Mutating a minibinder against an Acinetobacter lanii protein

The target was a DUF3828 domain-containing protein from Acinetobacter lanii.

Target sequence: MKNKTGTSIQPIKSLMFIAVMSTFWVLSGCDSKQAQDHPVQDASVNHQAGLNKQDEMKCKSVQALLNDIYMNQIKVTDLNNAQLKHYFSDELVQLISKDNQCRADINGICNLEFNIFTDSQEFKFQNYDLNRLSKSQRYEIVMHAHNEQSRVEIEMTDSHCPKIANIYYKEGNLKHILSN

Starting binder sequence: NNDNVKYRNAVMIADNGDTYRVMLQVERFEGDDMDVLKADVTVPKGTDIADVLTDILRENADLLGVSDASVVIDGDTVTIYLDGDEYTVTYLR

Here is the predicted structure of the unmutated complex.
């Protein structure tokens, strides 16, 4: 339990005065050139010494990986770092971790204010279809609930141990949303 | 009429006792380009939060690429209108 009574400390500036209402604007009208200049440097050479071999999460086929997510309705916010690395490319792990830190730092809205696997705040589905698309390394998940559908398109890495490289939504895509 | 422009919205309204903390994020997508409006304000209780959000959107209409905007709040639901198009979200607390 956090006995955090963070409010008790702060008689800071009550010195006066001014109820200024406003920390407005963290705005960025910047264009997309925010130069996400250091995504993952591809660093992950398989060179991680020191890990005992047991219990590293085993590589899964794309179908097995995606079914694990959608059958168990996994929430990205419940995943620790090792689990993130199991499901996502190194670049996405870095971006998701950055967003988790943002949320911890400001205790407010950061980039992931929706369920990335369903593209929704509270969509609950009863079943889903997983289909491979004609475009290489692309899959769709079509989720069904009552008379509604939600659809995402998932890009997978082309590797022995496939991982999610991006998710495309009706509006935007995961990498772009996380990189703003 | 810009059918290739799309928006994603998020709102937080947190009750801090004597005040509300109100956050708004609007992401505007046009093809591969994305622009983001973020706002974080604290207002006294009694303030009409829908009017606060409306004012923020209107003050940033150029960034959002719209001529008009407004907000209605009904219960937990925030409906944002951008040039007549309706975008509905549940606000976070």
């Amino acid at each position: 339990m956090k006995n955090k009574t963070g409010t008790s400390i702060q008689p800071i500036k009550s010195l006066m005065f001014i109820a200024v209402m406003s920390t407005f604007w963290v705005l960025s009208g910047c264009d997309s050139k925010q130069a996400q200049d250091h995504p993952v440097q591809d660093a992950s050479v398989n060179h991680q010494a020191g890990l005992n071999k047991q219990d590293e999460m085993k590589c899964k086929s794309v179908q097995a990986l995606l079914n694990d997510i959608y059958m168990n309705q996994i929430k990205v916010t419940d995943l620790n770092n090792a689990q993130l690395k199991h499901y996502f490319s190194d670049e996405l792990v870095q971006l998701i971790s950055k967003d988790n830190q943002c949320r911890a730092d400001i205790n407010g809205i950061c980039n992931l204010e929706f369920n990335i696997f369903t593209d929704s705040q509270e969509f609950k589905f009863q079943n889903y279809d997983l289909n491979r698309l004609s475009k290489s390394q692309r899959y769709e998940i079509v989720m069904h609930a009552h008379n509604e559908q939600s659809r995402v398109e998932i890009e997978m890495t082309d590797s022995h141990c496939p991982k999610i490289a991006n998710i495309y939504y009706k509006e935007g895509n995961l990498k772009h949303i996380l990189s703003n | 009429n810009n059918d290739n422009v799309k928006y994603r919205n998020a709102v937080m309204i947190a009750d801090n006792g004597d005040t509300y903390r109100v956050m708004l994020q609007v992401e505007r997508f046009e093809g591969d380009d994305m622009d983001v409006l973020k706002a974080d304000v604290t207002v006294p209780k009694g303030t009409d939060i829908a009017d606060v959000l409306t004012d923020i959107l209107r003050e940033n209409a150029d960034l959002l690429g719209v001529s008009d905007a407004s907000v209605v709040i009904d219960g937990d639901t925030v409906t944002i209108y951008l040039d007549g198009d309706e975008y509905t979200v549940t606000y976070l607390r």

All structures and outcomes here were computed, and none was tested by experiment.

The first round changed E to V at binder position 27, in strand 2, where the glutamate hydrogen-bonded to target N180. The mutation likely favored complex formation, and the variant became the template. V27 made no steady target contact, but the binder shifted: its M12 gained packing against target G108, while its R8 stopped packing against target F114 and E171. The hydrogen bond was evidently dispensable, and valine may have helped by suiting a strand.

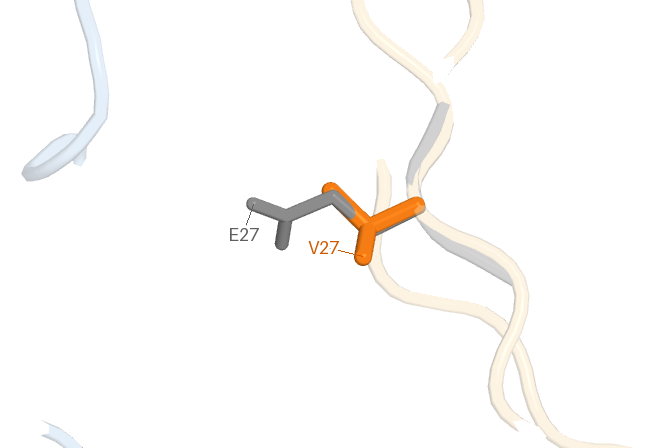
E to V at position 27, with the old side chain in gray and the new in orange; target residues, blue in the close-ups, are too distant to appear here. The close-ups each come from a single predicted structure, whose polar contacts are dashed; only those that persist from model to model count as bonds in the text.

Round 2 changed M to P at position 34, in strand 3, where the methionine lay against target H176 and N180. The variant was predicted to bind less avidly than the template and was dropped. Proline only grazed N180. Its short ring probably could not match methionine's reach, and it lacks the backbone NH that strands use for pairing.

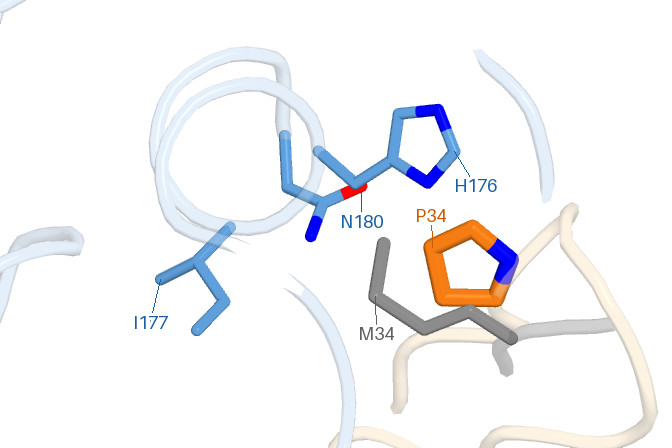
M to P at position 34, with target H176, I177 and N180.

Round 3 changed M to F at position 23, in strand 2, which rested on target G108 and I109. Under this mutation, predicted affinity fell sharply. F23 kept both partners and added target I106, but binder A10 and Q25 came away from target I109, and binder F29 from target I177. The rigid ring may have made room for itself at the expense of the surrounding interface.

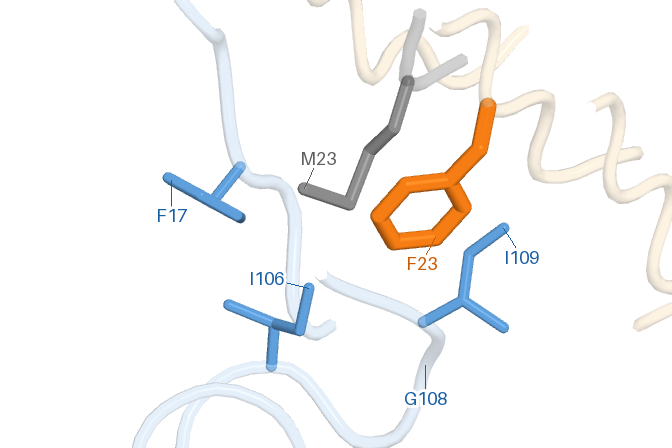
M to F at position 23, with target F17, I106, G108 and I109.

Round 4 changed V to I at position 52, a helix residue with no steady target contact. This likely left complex formation essentially unaffected, and the template kept its valine. I52 also stayed off the target, although binder R8 regained packing against target E171 as the pose moved. A conservative change outside the interface probably had little to disturb.

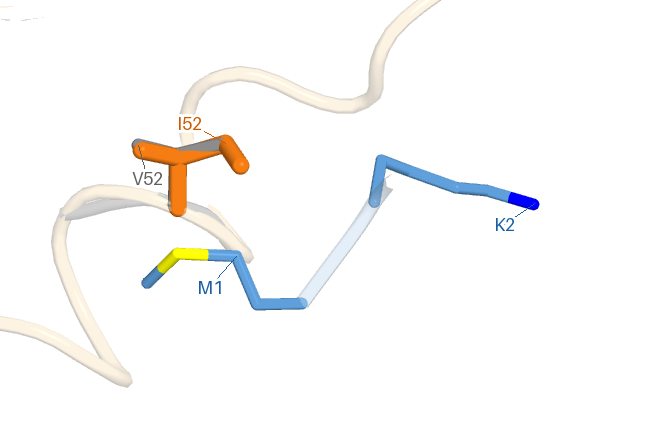
V to I at position 52, with target M1 and K2.

Round 5 changed D to Q at position 40, in strand 3, whose backbone hydrogen-bonded to that of target S14. The variant was expected to bind far less avidly than the template. The pose shifted, and Q40 had no steady contact. Since the lost bond involved only backbone atoms, the side chain presumably acted indirectly, perhaps through the local shape of the strand.

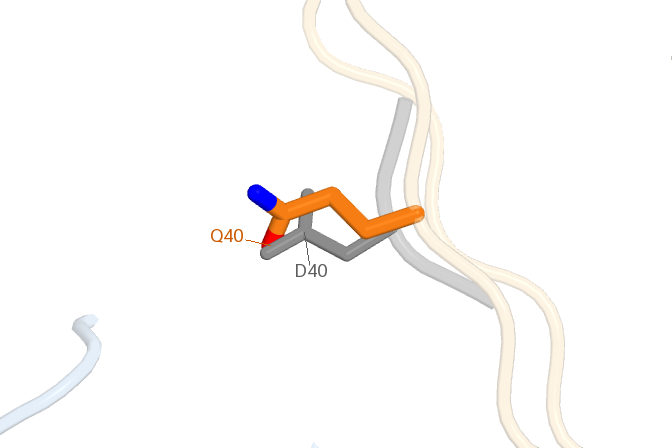
D to Q at position 40, with no target residue near enough to be drawn.

Round 6 changed M to K at position 23, again replacing the methionine on target G108 and I109. Predicted affinity dropped steeply. No reliable bound arrangement emerged, so the lysine's contacts were unknown. Lysine is long and flexible like methionine, but its charge would be costly to bury against isoleucine. Together with the phenylalanine result, this suggested that the site needed a side chain both nonpolar and slender.

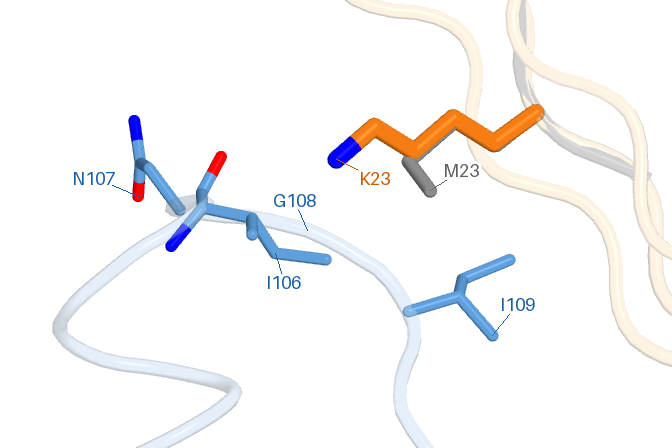
M to K at position 23, overlaid on the template's pose with target I106, N107, G108 and I109.

Round 7 changed A to I at position 10, in strand 1, where the alanine sat against target I109 and E113. The mutation likely disfavored complex formation strongly. Here too the binder could not be placed with confidence. A plausible reading is that the surfaces met closely enough to admit a methyl group but not a bulky, branched side chain.

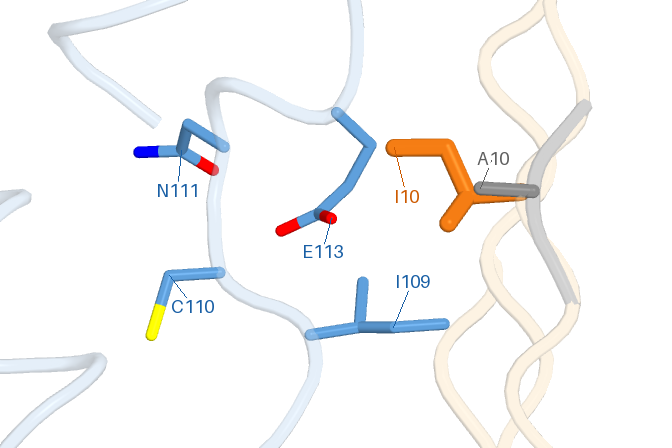
A to I at position 10, overlaid on the template's pose with target I109, C110, N111 and E113.

Round 8 changed D to Y at position 35, a strand 3 residue without steady target contact. The variant was predicted to bind more avidly than the template and replaced it, carrying V27 forward. Y35 made no steady contact either. In the adjusted pose, binder M34 traded target N180 for the nonpolar I177, and a hydrogen bond between the binder's backbone and target Q121 moved from T90 to N9. Tyrosine favors strands more than aspartate does, so it may have helped by positioning its neighbor M34.

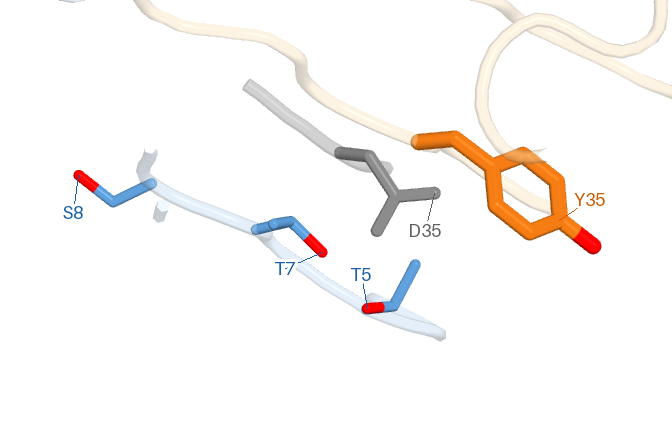
D to Y at position 35, with target T5, T7 and S8.

Round 9 changed D to E at position 40, which had no steady target contact in the new template. Under this mutation, predicted affinity went down greatly. E40 brushed target I9, Q10 and I12, binder T90 switched its hydrogen bond from target E122 to Q121, and binder M34 regained target N180. Both longer replacements for D40 had now fared badly, with or without the charge. Length may therefore have mattered, though the contacts did not explain why.

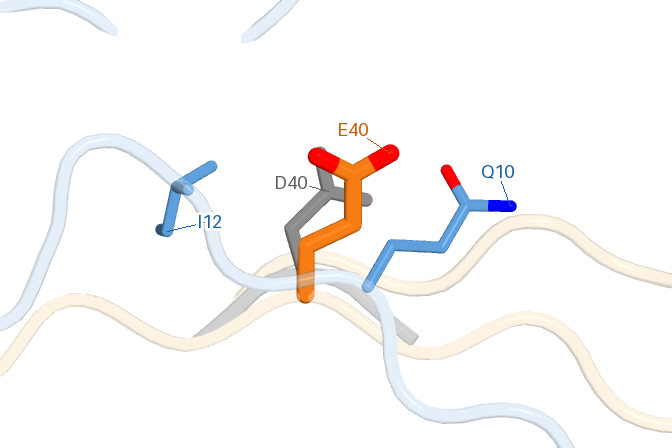
D to E at position 40, with target Q10 and I12.

Round 10 changed D to K at position 33, another strand 3 residue with no steady contact. The mutation likely disfavored complex formation. K33 only skimmed target M21, while binder N9 lost its backbone hydrogen bond to target Q121 and binder M34 returned to target N180. The charge reversal may have undone part of the previous favorable repositioning.

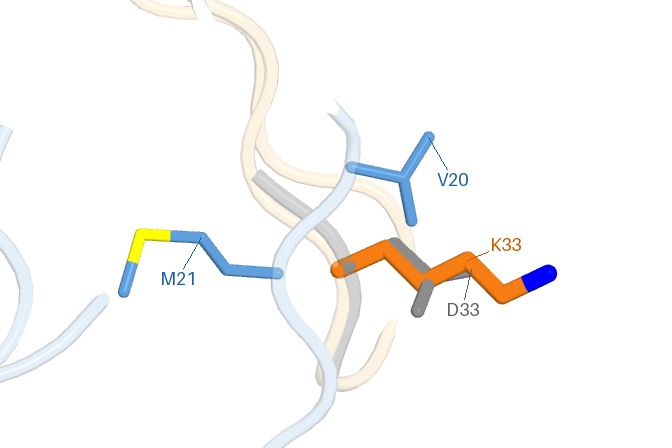
D to K at position 33, with target V20 and M21.

Round 11 changed V to A at position 89, in strand 6, where the valine lightly touched target Q121. The variant was expected to bind less avidly than the template. A89 lost that contact. Binder M34, T90 and L92 gained packing against target N180, Q121 and I109, respectively, but the hydrogen bonds from binder N9 to target Q121 and binder T90 to target E122 disappeared. Alanine, smaller and less suited to strands, may have loosened the support for those bonds.

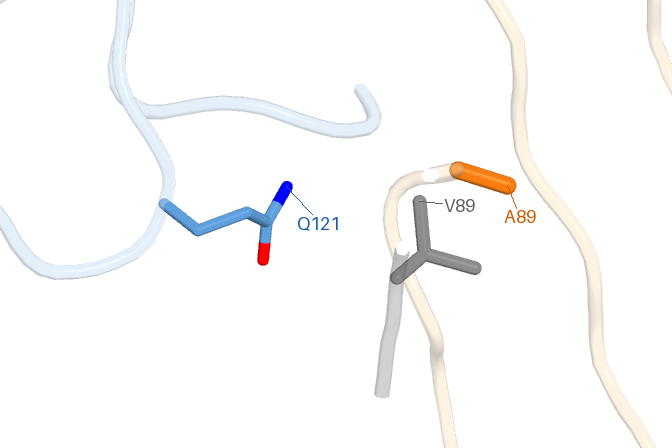
V to A at position 89, with target Q121.

Round 12 changed F to Y at position 29, in strand 2, where the ring lay on target E171, G172 and I177. Predicted affinity went down sharply. Y29 kept the same partners, but binder K38 lost its hydrogen bond to target N111, and binder M34 again met target N180. The added hydroxyl may have been hard to fit or to desolvate, although the contacts alone did not account for so large a penalty.

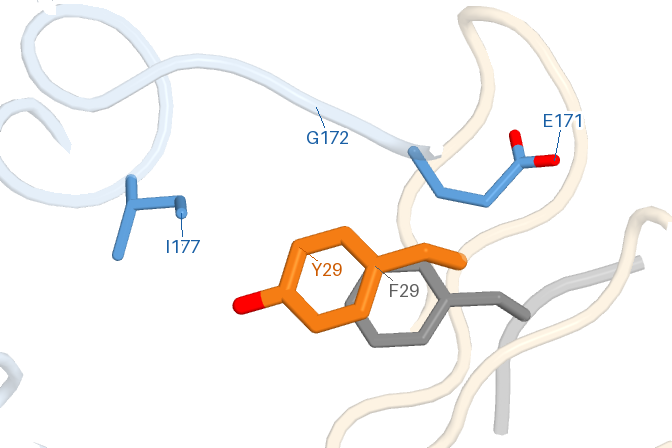
F to Y at position 29, with target E171, G172 and I177.

Round 13 changed R to K at position 21, in strand 2, where the arginine hydrogen-bonded to the backbone of target I106 and N107. This likely disfavored complex formation by a wide margin. K21 made only glancing contact with those residues, and binder T90 lost its bond to target E122. Since the charge was preserved, the loss probably reflected arginine's longer reach and its broad guanidinium group, which can bridge neighboring carbonyls.

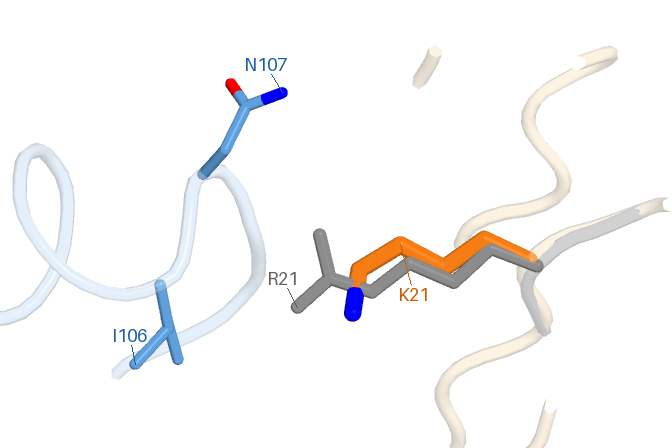
R to K at position 21, with target I106 and N107.

Round 14 changed A to M at position 39, a strand 3 residue with no steady target contact. The variant was predicted to bind less avidly than the template. M39 brushed target S14 and L15, and binder M34 regained target N180, but binder K38 and T90 lost their hydrogen bonds to target N111 and E122. The added bulk may have displaced the binder without earning useful packing.

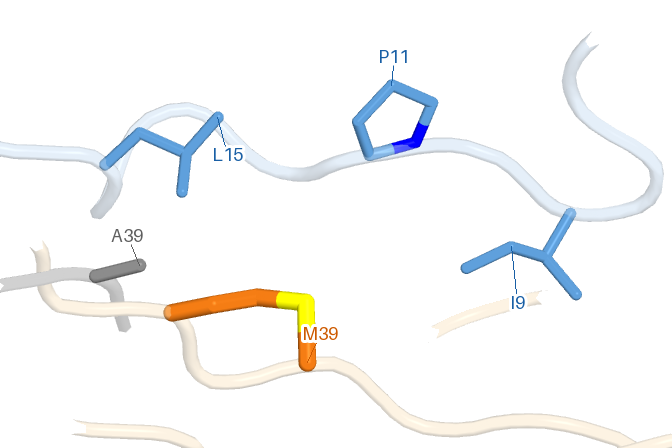
A to M at position 39, with target I9, P11 and L15.

Round 15 changed M to I at position 34, where the methionine now lay against target H176 and I177. Under this mutation, predicted affinity fell steeply. I34 kept H176 but lost I177. Like proline, isoleucine is shorter and stiffer than methionine, suggesting that nonpolar character was insufficient without flexible reach.

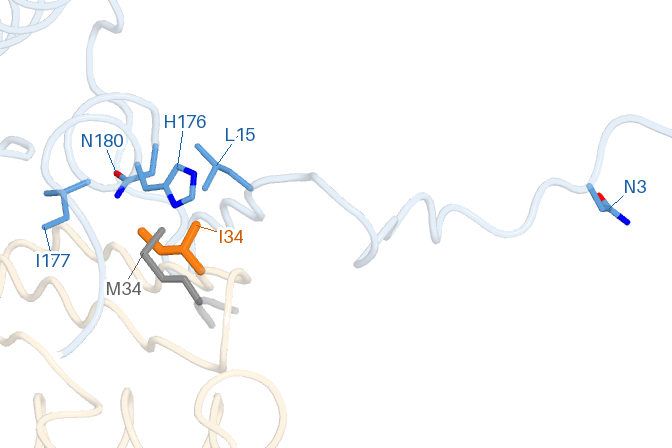
M to I at position 34, with target N3, L15, H176, I177 and N180.

The best design was the round 8 variant, carrying E to V at position 27 and D to Y at position 35. It had a confidently modelled interface and was predicted to bind far better than the starting binder.

Final binder sequence: NNDNVKYRNAVMIADNGDTYRVMLQVVRFEGDDMYVLKADVTVPKGTDIADVLTDILRENADLLGVSDASVVIDGDTVTIYLDGDEYTVTYLR

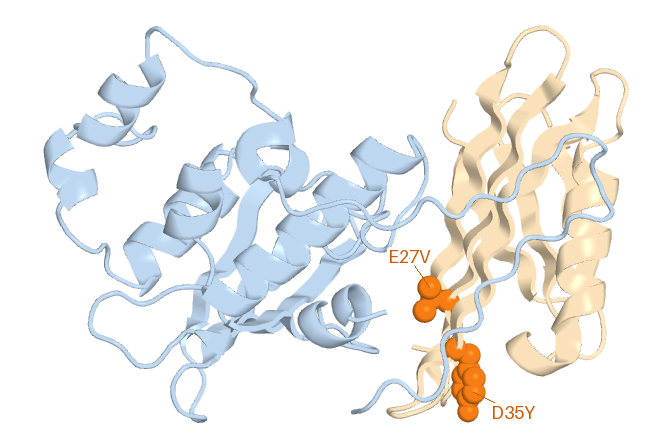
The final complex, with the target in pale blue, the binder in pale orange and the mutated side chains as orange spheres.

The predictions favored a close nonpolar fit around target G108 and I109, with a small alanine at binder position 10 and a flexible methionine at 23. Beside that patch, they favored arginine at binder position 21, reaching the backbone of target I106 and N107. Around target I177, they favored phenylalanine at binder position 29 and methionine at 34.

Other modelled contacts were never tested by mutation. Binder M12 and Q25 also packed on target I109, and binder K6 on target E171. Binder R8 formed a salt bridge with target D119, while binder N9, Q25, K38 and T90 hydrogen-bonded to target Q121, C110, N111 and E122, respectively.

Outside the main contacts, the predictions favored strand-friendly residues at binder positions 27, 35 and 89, aspartate at 33 and 40, and alanine at 39. They argued against bulk or buried charge near target I109, shorter side chains at binder positions 21 and 34, and a hydroxyl at 29. Even conservative substitutions at the main contacts were predicted to be costly, and both predicted gains came from residues that ended up with no steady hold on the target.